The binder covered a mostly helical surface of a HEPN domain-containing protein, where aromatic side chains lay among charged and polar ones and a short stretch of loop formed one edge. The binder, a 68-residue minibinder, met this surface with its first and third helices and nearby loops.

Target sequence: MPINLDDLRANIDEYIEVDEMAFKRGKYNSALIMYFKALVGICDYIIKKELNLEPKNHGERFSILRRYYPDLYRTVDKFFNFYRDAYERRITKREVGELRNEVLRLTDRIR

Starting binder sequence: MSLGRAYELFFELAAEVILRHGNPRAPSEDARREIRSIIARSPDADRFTDELIEELIADAVTEVRRRA

Predicted complex (target, then binder):
Amino acid sequence: MPINLDDLRANIDEYIEVDEMAFKRGKYNSALIMYFKALVGICDYIIKKELNLEPKNHGERFSILRRYYPDLYRTVDKFFNFYRDAYERRITKREVGELRNEVLRLTDRIR
Amino acid sequence: MSLGRAYELFFELAAEVILRHGNPRAPSEDARREIRSIIARSPDADRFTDELIEELIADAVTEVRRRA
Repeated sequence: MPINLDDLRANIDEYIEVDEMAFKRGKYNSALIMYFKALVGICDYIIKKELNLEPKNHGERFSILRRYYPDLYRTVDKFFNFYRDAYERRITKREVGELRNEVLRLTDRIR
Repeated sequence: MSLGRAYELFFELAAEVILRHGNPRAPSEDARREIRSIIARSPDADRFTDELIEELIADAVTEVRRRA
């Protein structure tokens, strides 16, 4: 069943709520991964709302963002590096904070 | 080339490999080995962790199933 915009918004809000708790508790690797999921959820919201498309994976999302949303593409690409790294190393508070700030800024923009 | 662009390109190549090996529902070990070999021989090999490669393969399998 395709997800609607209201359900996408609710998912984004839930990710952020859980991430704020993880960030406050110093769980930076988990917070990084979950904030990245919030970031791509925001992208999926914008893509569905404006293009009526539903990317199903990272590759499809990168393709759509590269073509239609170059600024978002650069943002997601930057934090994709941190997302990859979260499986290999300890993520710092500052790194999570950078992603958190961008997620919160973009969430305000789609409201 | 950015990591996102490299991921996009290997995603497309992986989908092609899975289709060539004939079963879009379950990639063969030969298909998985070929995908890993392509990435490993590329100049981008060090940018792809085992976990990222597995995510890329899963994405490609899902995409091939969607096309079927």

All structures and binding outcomes described here were computed, and none was checked by experiment. Each step applied one or more replacements to the reference, meaning the best design up to that point, and was judged against it.

The first step, E51P, replaced a glutamate in the binder's third helix that rested against target Tyr87. After the replacement, the predicted affinity was higher, and the variant became the reference. Pro51 kept the contact with Tyr87 and also reached target Glu88. Proline is often well tolerated at the start of a helix, and it may have steadied the backbone while removing a negative charge near Glu88.

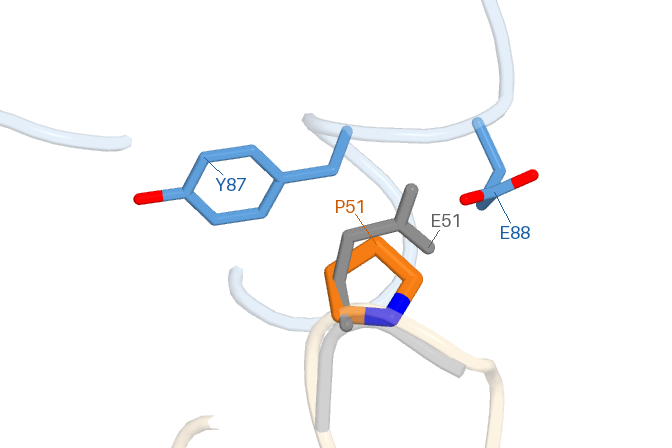
E51P beside target Tyr87 and Glu88, with the old side chain in gray, the new one in orange and target residues in blue. Dashes in these pictures mark polar contacts in a single prediction; the text goes by what most predictions agree on, which may be fewer bonds.

G4Y placed a tyrosine in the first helix, where binder Gly4 had made a backbone hydrogen bond to target Asp77. The change appeared to hurt predicted binding severely and was discarded. The variant could not be placed reliably on the target. Glycine lets a helix approach another surface very closely, and there was probably no room for a large ring.

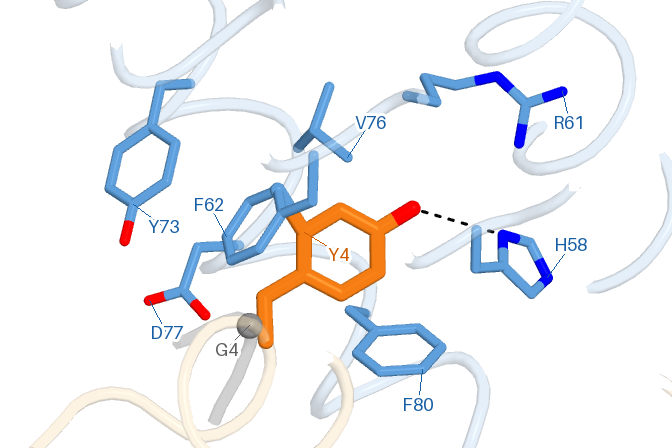
G4Y with target His58, Arg61, Phe62, Tyr73, Val76, Asp77 and Phe80.

The next step tried S2Y, at a binder loop serine that hydrogen-bonded to target Tyr73 and Asp77. Modelled binding held about steady, and the reference kept its serine. The tyrosine lay against target Tyr73, Arg74 and Asp77 without those hydrogen bonds, so the added packing may have roughly offset the lost polar contacts.

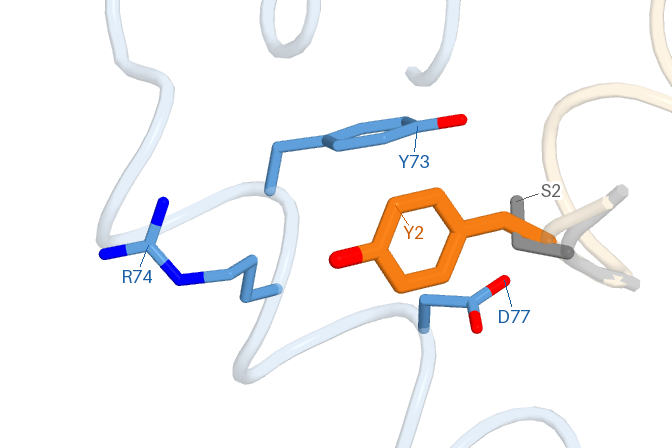
S2Y with target Tyr73, Arg74 and Asp77.

L3E changed a first-helix leucine that nestled against target Phe80, Asn81 and Arg84. It left the binder's predicted hold far looser than that of the reference, and no dependable bound arrangement emerged. Although glutamate might in principle pair with Arg84, the cost of trading a hydrophobic side chain for a charge beside Phe80 probably dominated.

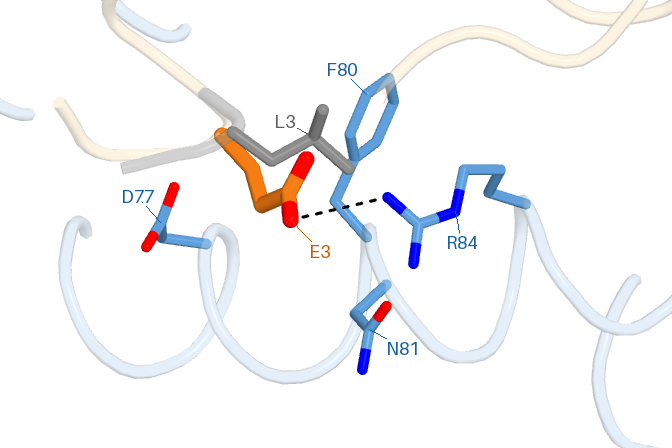
L3E with target Asp77, Phe80, Asn81 and Arg84.

E8Y replaced a first-helix glutamate that touched and hydrogen-bonded to target Ser63 and formed a salt bridge with target Arg66. It amounted to a downgrade in predicted binding and was not kept. Tyr8 leaned on target Gly59 and Ser63 but made neither the hydrogen bond nor the salt bridge. Packing by the ring apparently did not compensate at this polar patch.

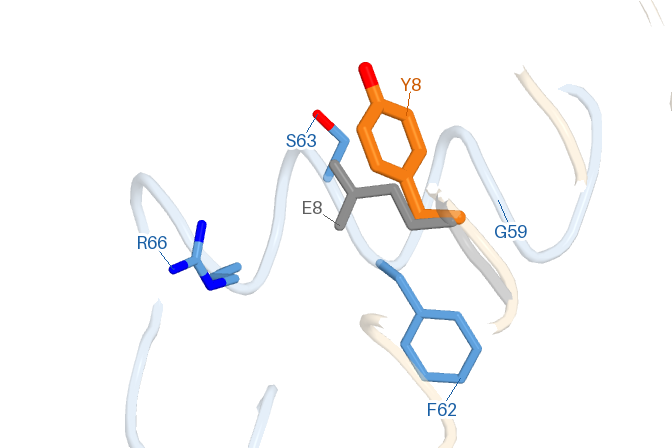
E8Y with target Gly59, Phe62, Ser63 and Arg66.

Y7M exchanged a first-helix tyrosine that lay across target His58, Gly59 and Phe80. In the prediction, the variant behaved as a badly compromised binder. Met7 touched target Phe62 and Phe80 but no longer His58 or Gly59. Elsewhere, binder Ser2 and Glu8 lost their hydrogen bonds to target Asp77 and Ser63, respectively, and binder Phe11 lost contact with Gly59. The spread of these losses suggested that the tyrosine helped to seat the whole helix.

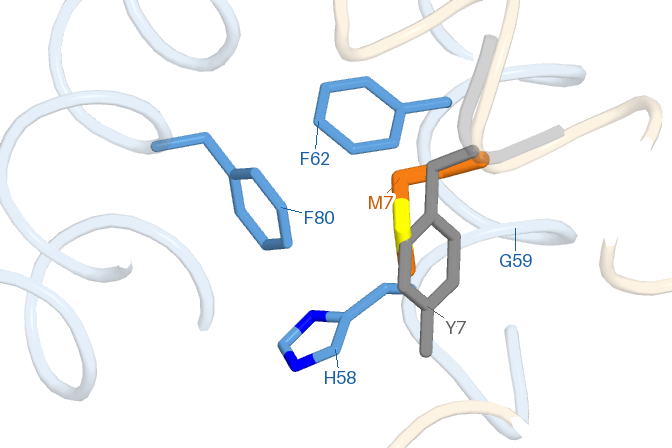
Y7M with target His58, Gly59, Phe62 and Phe80.

E8D shortened the binder glutamate that engaged target Ser63 and Arg66, without altering its charge. After this replacement, the computed affinity was much lower. Asp8 kept the salt bridge and still touched Ser63, but the hydrogen bond to Ser63 disappeared, as did the one from binder Ser2 to target Asp77. Reach therefore seemed to matter here, although the contacts did not explain why aspartate fared worse than tyrosine.

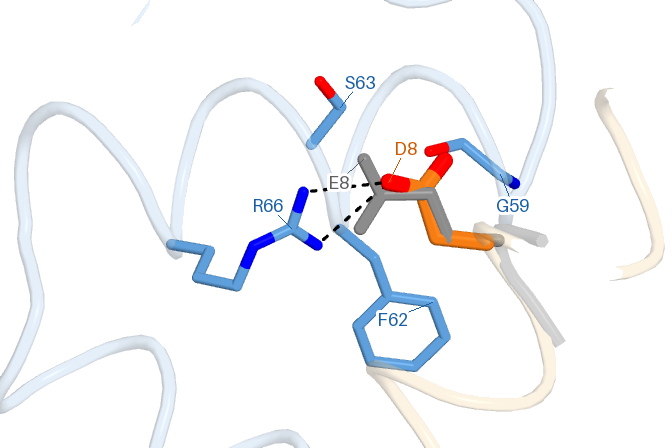
E8D with target Gly59, Phe62, Ser63 and Arg66.

L3F put an aromatic ring in place of the binder leucine that met target Phe80, Asn81 and Arg84. It seemed to do great harm to modelled binding, and no trustworthy complex was obtained. Taken with L3E, this suggested that hydrophobic character alone was insufficient and that the site also needed the size and shape of leucine.

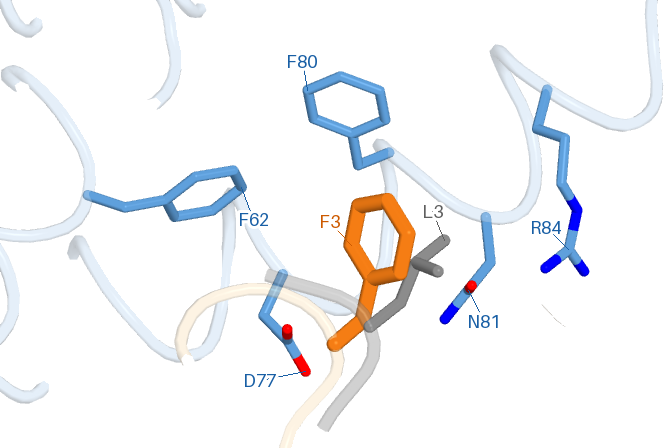
L3F with target Phe62, Asp77, Phe80, Asn81 and Arg84.

Y7E was tried next, at the binder tyrosine covering target His58, Gly59 and Phe80. Predicted binding dropped sharply, and the binder's position on the target became uncertain. Glutamate offered no broad, flat face and would have brought a charge into a partly nonpolar site, either of which could account for the loss.

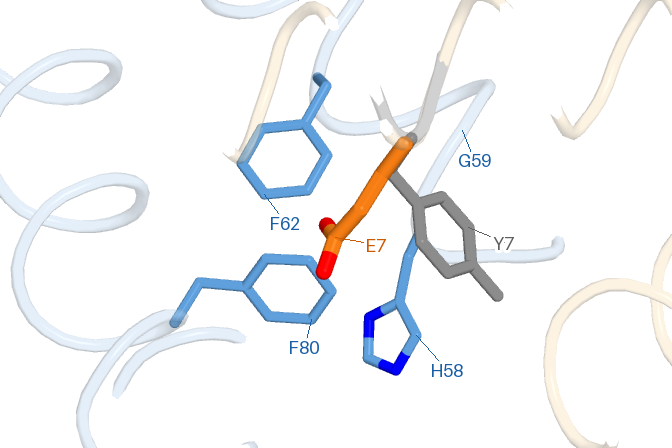
Y7E, with the variant laid onto the earlier design's pose, beside target His58, Gly59, Phe62 and Phe80.

E55Y and E63R were made together in the third helix. Binder Glu55 had both packed against and hydrogen-bonded to target His58 and Tyr83, while binder Glu63 sat near the like charge of target Glu60. The pair left the expected hold on the target much looser, with no well-defined docking. Arginine should have eased the repulsion from Glu60, so loss of the Glu55 hydrogen bonds was the more plausible cause, but neither replacement was tested alone.

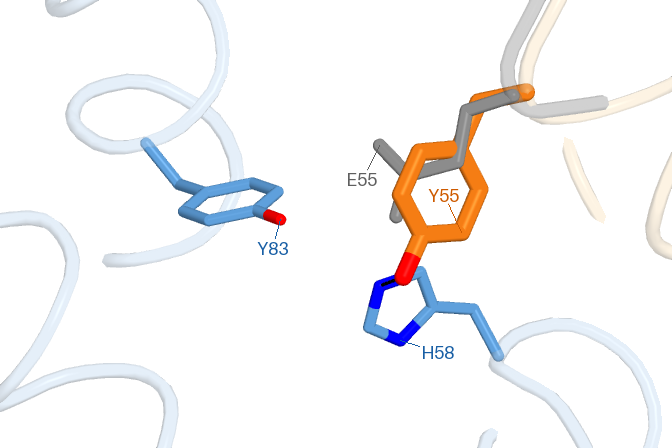
E55Y with target His58 and Tyr83.

Y7L substituted a branched aliphatic side chain for the binder ring that contacted target His58, Gly59 and Phe80. It proved a major downgrade to computed binding. Like methionine, Leu7 reached target Phe62 and Phe80 and gave up His58 and Gly59. The hydrogen bonds from binder Ser2 to target Asp77 and from binder Glu8 to target Ser63 were again lost, and binder Leu3 parted from target Arg84. An aliphatic group apparently could not span the surface that tyrosine covered.

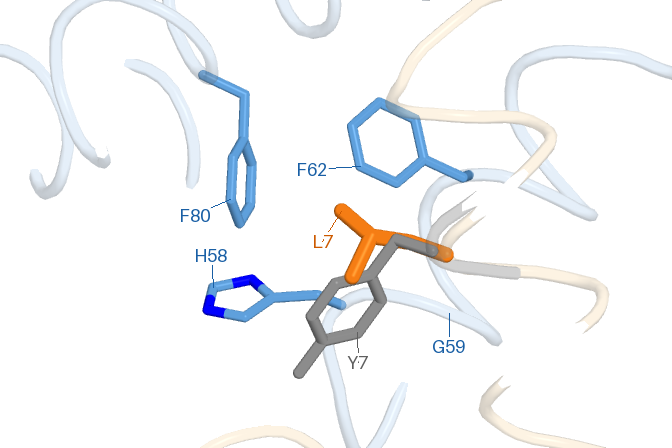
Y7L with target His58, Gly59, Phe62 and Phe80.

G4A and T49P formed the next step. Binder Gly4 had offered only its backbone hydrogen bond to target Asp77, and binder Thr49, in a loop, rested on target Arg84 and Glu88. The variant behaved as an improved binder in the prediction, and both replacements joined E51P in the reference. Ala4 kept the backbone bond and added packing against target Phe62, Tyr73 and Asp77, while Pro49 kept the threonine's partners. Binder Tyr7 gained contact with Phe62 and binder Glu55 a hydrogen bond to target Tyr87, although binder Ser2 lost its bond to Asp77. The methyl group may have filled a small hollow and the proline may have stiffened the loop, but their contributions could not be separated.

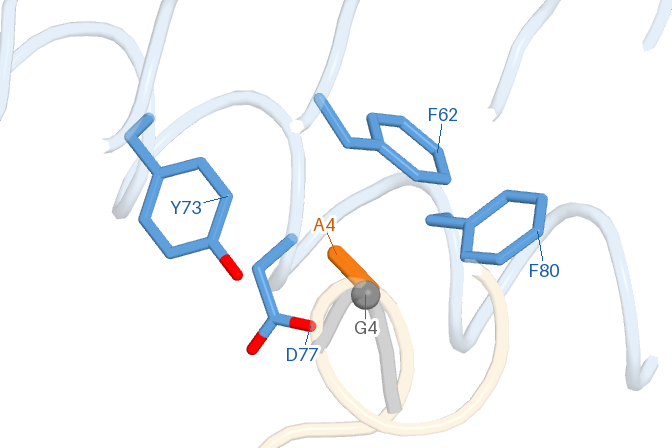
G4A with target Phe62, Tyr73, Asp77 and Phe80.

D59L replaced a third-helix aspartate that lay against target Asn57 and hydrogen-bonded to the backbone of target His58. With this change, the predicted affinity was far lower. Leu59 only grazed His58, and binder Tyr7 and Phe11 both lost contact with target Gly59. Binder Glu63 gained a hydrogen bond to Asn57 and no longer sat near target Glu60, but this did not make up the difference. The bond to the target backbone, which a leucine side chain cannot form, probably anchored this end of the interface.

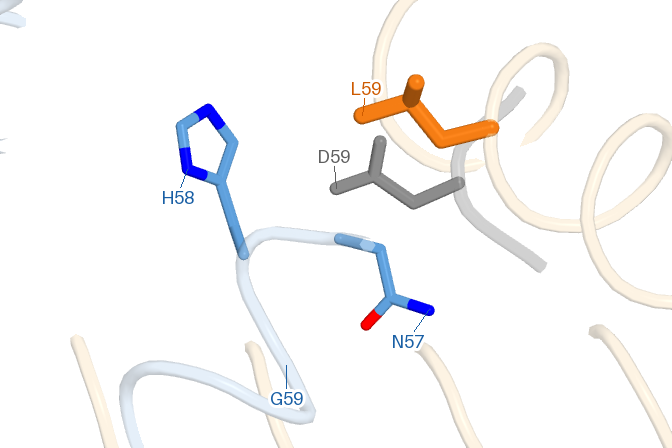
D59L with target Asn57, His58 and Gly59.

F11M altered a first-helix phenylalanine that touched target Asn57 and Gly59. The replacement appeared to help modelled binding and was carried into the reference. Met11 kept the same partners. Binder Thr62 and Glu63 gained hydrogen bonds to Asn57, while the binder's own Arg66 lost contact with target Lys56. The slimmer, more flexible methionine may have let the third helix settle against Asn57.

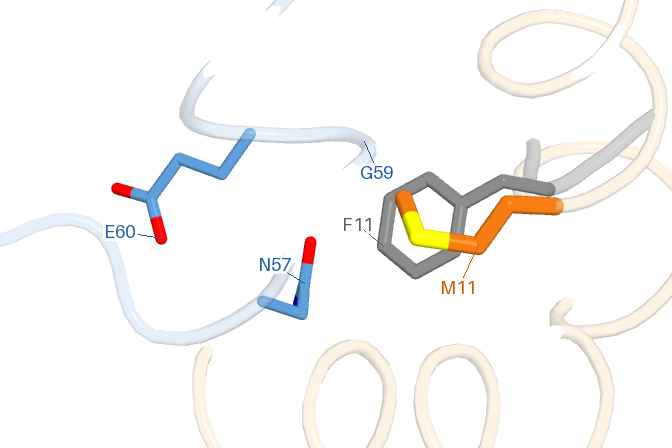
F11M with target Asn57, Gly59 and Glu60.

A4F and L52E were tried together. Binder Ala4 had fitted against target Phe62, Tyr73 and Asp77, and binder Leu52, in the third helix, against target Phe80 and Arg84. Computed binding fell steeply, and no credible binding mode was found. The ring may have crowded position 4, as tyrosine seemed to, and the glutamate put a charge in place of a hydrophobic partner of Phe80. Either could have been responsible.

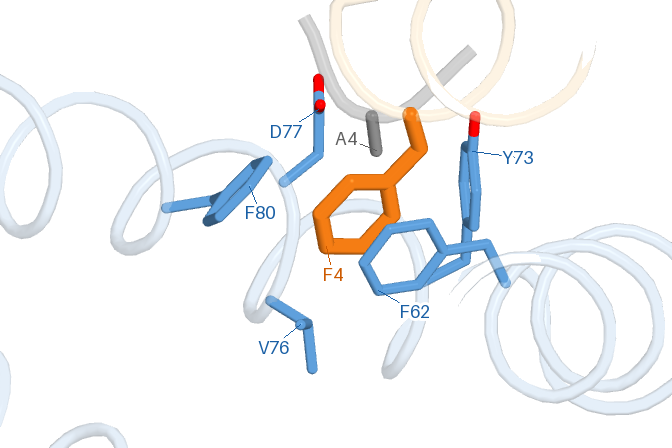
A4F with target Phe62, Tyr73, Val76, Asp77 and Phe80.

A4I, made alone, enlarged the same binder alanine beside target Phe62, Tyr73 and Asp77. It left the modelled grip far looser than in the reference. Ile4 kept the alanine's contacts and added target Phe80, while binder Glu8 and Asp59 gained packing against target Phe62 and His58, respectively. However, binder Ser2 and the backbone of binder Arg5 lost their hydrogen bonds to Tyr73, and binder Tyr7 lost target Gly59. The branched side chain probably pushed the start of the helix out of position, at a cost that the extra contacts did not repay.

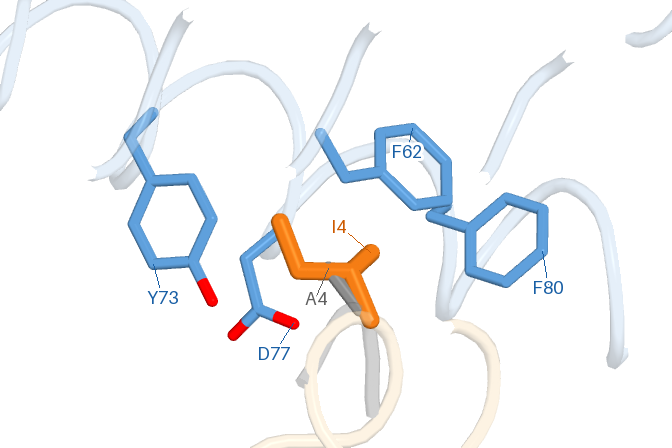
A4I with target Phe62, Tyr73, Asp77 and Phe80.

L3Q and E8Q introduced glutamine at the binder leucine beside target Phe80, Asn81 and Arg84 and at the binder glutamate bonded to target Ser63 and Arg66. Together they counted as a large downgrade to predicted binding. Gln3 kept the leucine's contacts and added a hydrogen bond to Arg84, whereas Gln8 touched target Gly59 and Ser63 without the former hydrogen bond or salt bridge. Binder Tyr7 lost Gly59, and binder Arg47 lost both its backbone bond to Arg84 and its proximity to that like charge. Greater polarity at position 3 and the missing charge at position 8 may both have contributed.

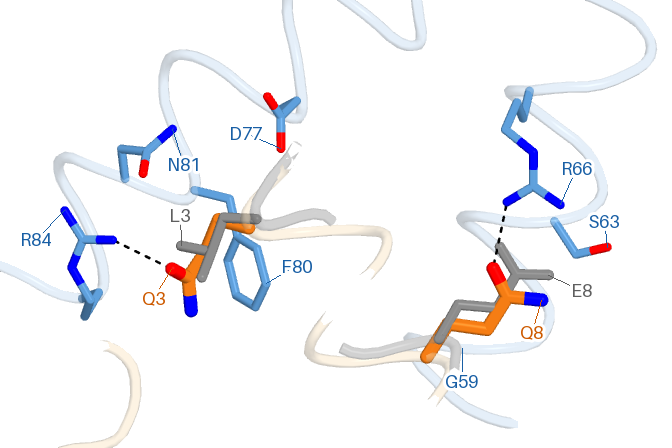
L3Q and E8Q with target Gly59, Ser63, Arg66, Asp77, Phe80, Asn81 and Arg84.

Y7S and E55W changed both contacting helices. Binder Tyr7 had covered target His58, Gly59, Phe62 and Phe80, and binder Glu55 had hydrogen-bonded to target His58, Tyr83 and Tyr87. The variant was predicted to be a severely compromised binder and could not be positioned with any certainty. Serine probably left a gap where the ring had been, while tryptophan put bulk in place of a hydrogen-bonding carboxylate, though the two effects were not isolated.

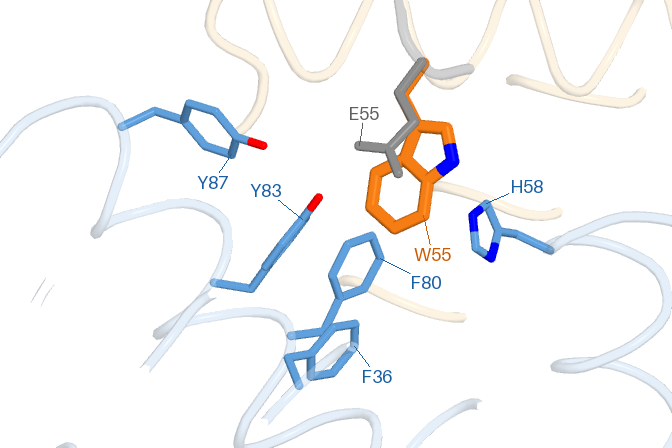
E55W with target Phe36, His58, Phe80, Tyr83 and Tyr87.

The best design overall carried G4A, F11M, T49P and E51P. It was predicted to bind far better than the starting design, and its interface was modelled with confidence.

Final binder sequence: MSLARAYELFMELAAEVILRHGNPRAPSEDARREIRSIIARSPDADRFPDPLIEELIADAVTEVRRRA

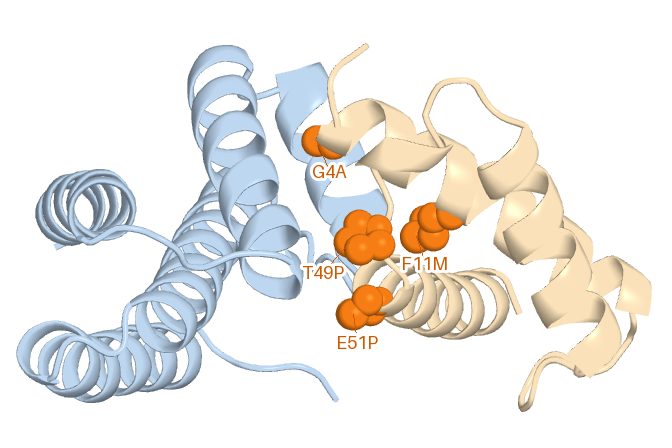
The whole final complex, with the target in pale blue, the binder in pale orange and the side chains changed by G4A, F11M, T49P and E51P as orange spheres.

The predictions favored a closely fitted nonpolar center around target Phe62 and Phe80. On the binder, this meant leucine at position 3, a residue as small as alanine at position 4 and the broad ring of Tyr7, with Leu52 alongside. Around that center they favored well-placed carboxylates: binder Glu8 reaching target Ser63 and Arg66, binder Asp59 bonding to the backbone of target His58, and binder Glu55 engaging target His58, Tyr83 and Tyr87. The evidence for Leu52 and Glu55 came only from paired replacements. At the binder's margins, methionine at position 11 and proline at 51 were preferred, proline at 49 was favored in company with Ala4, and position 2 accepted serine or tyrosine. The changes to avoid were bulk at position 4, a charged or aromatic residue at position 3, loss of the ring at position 7, and shortening or removal of the acidic side chains at positions 8 and 59, even where new contacts appeared in return.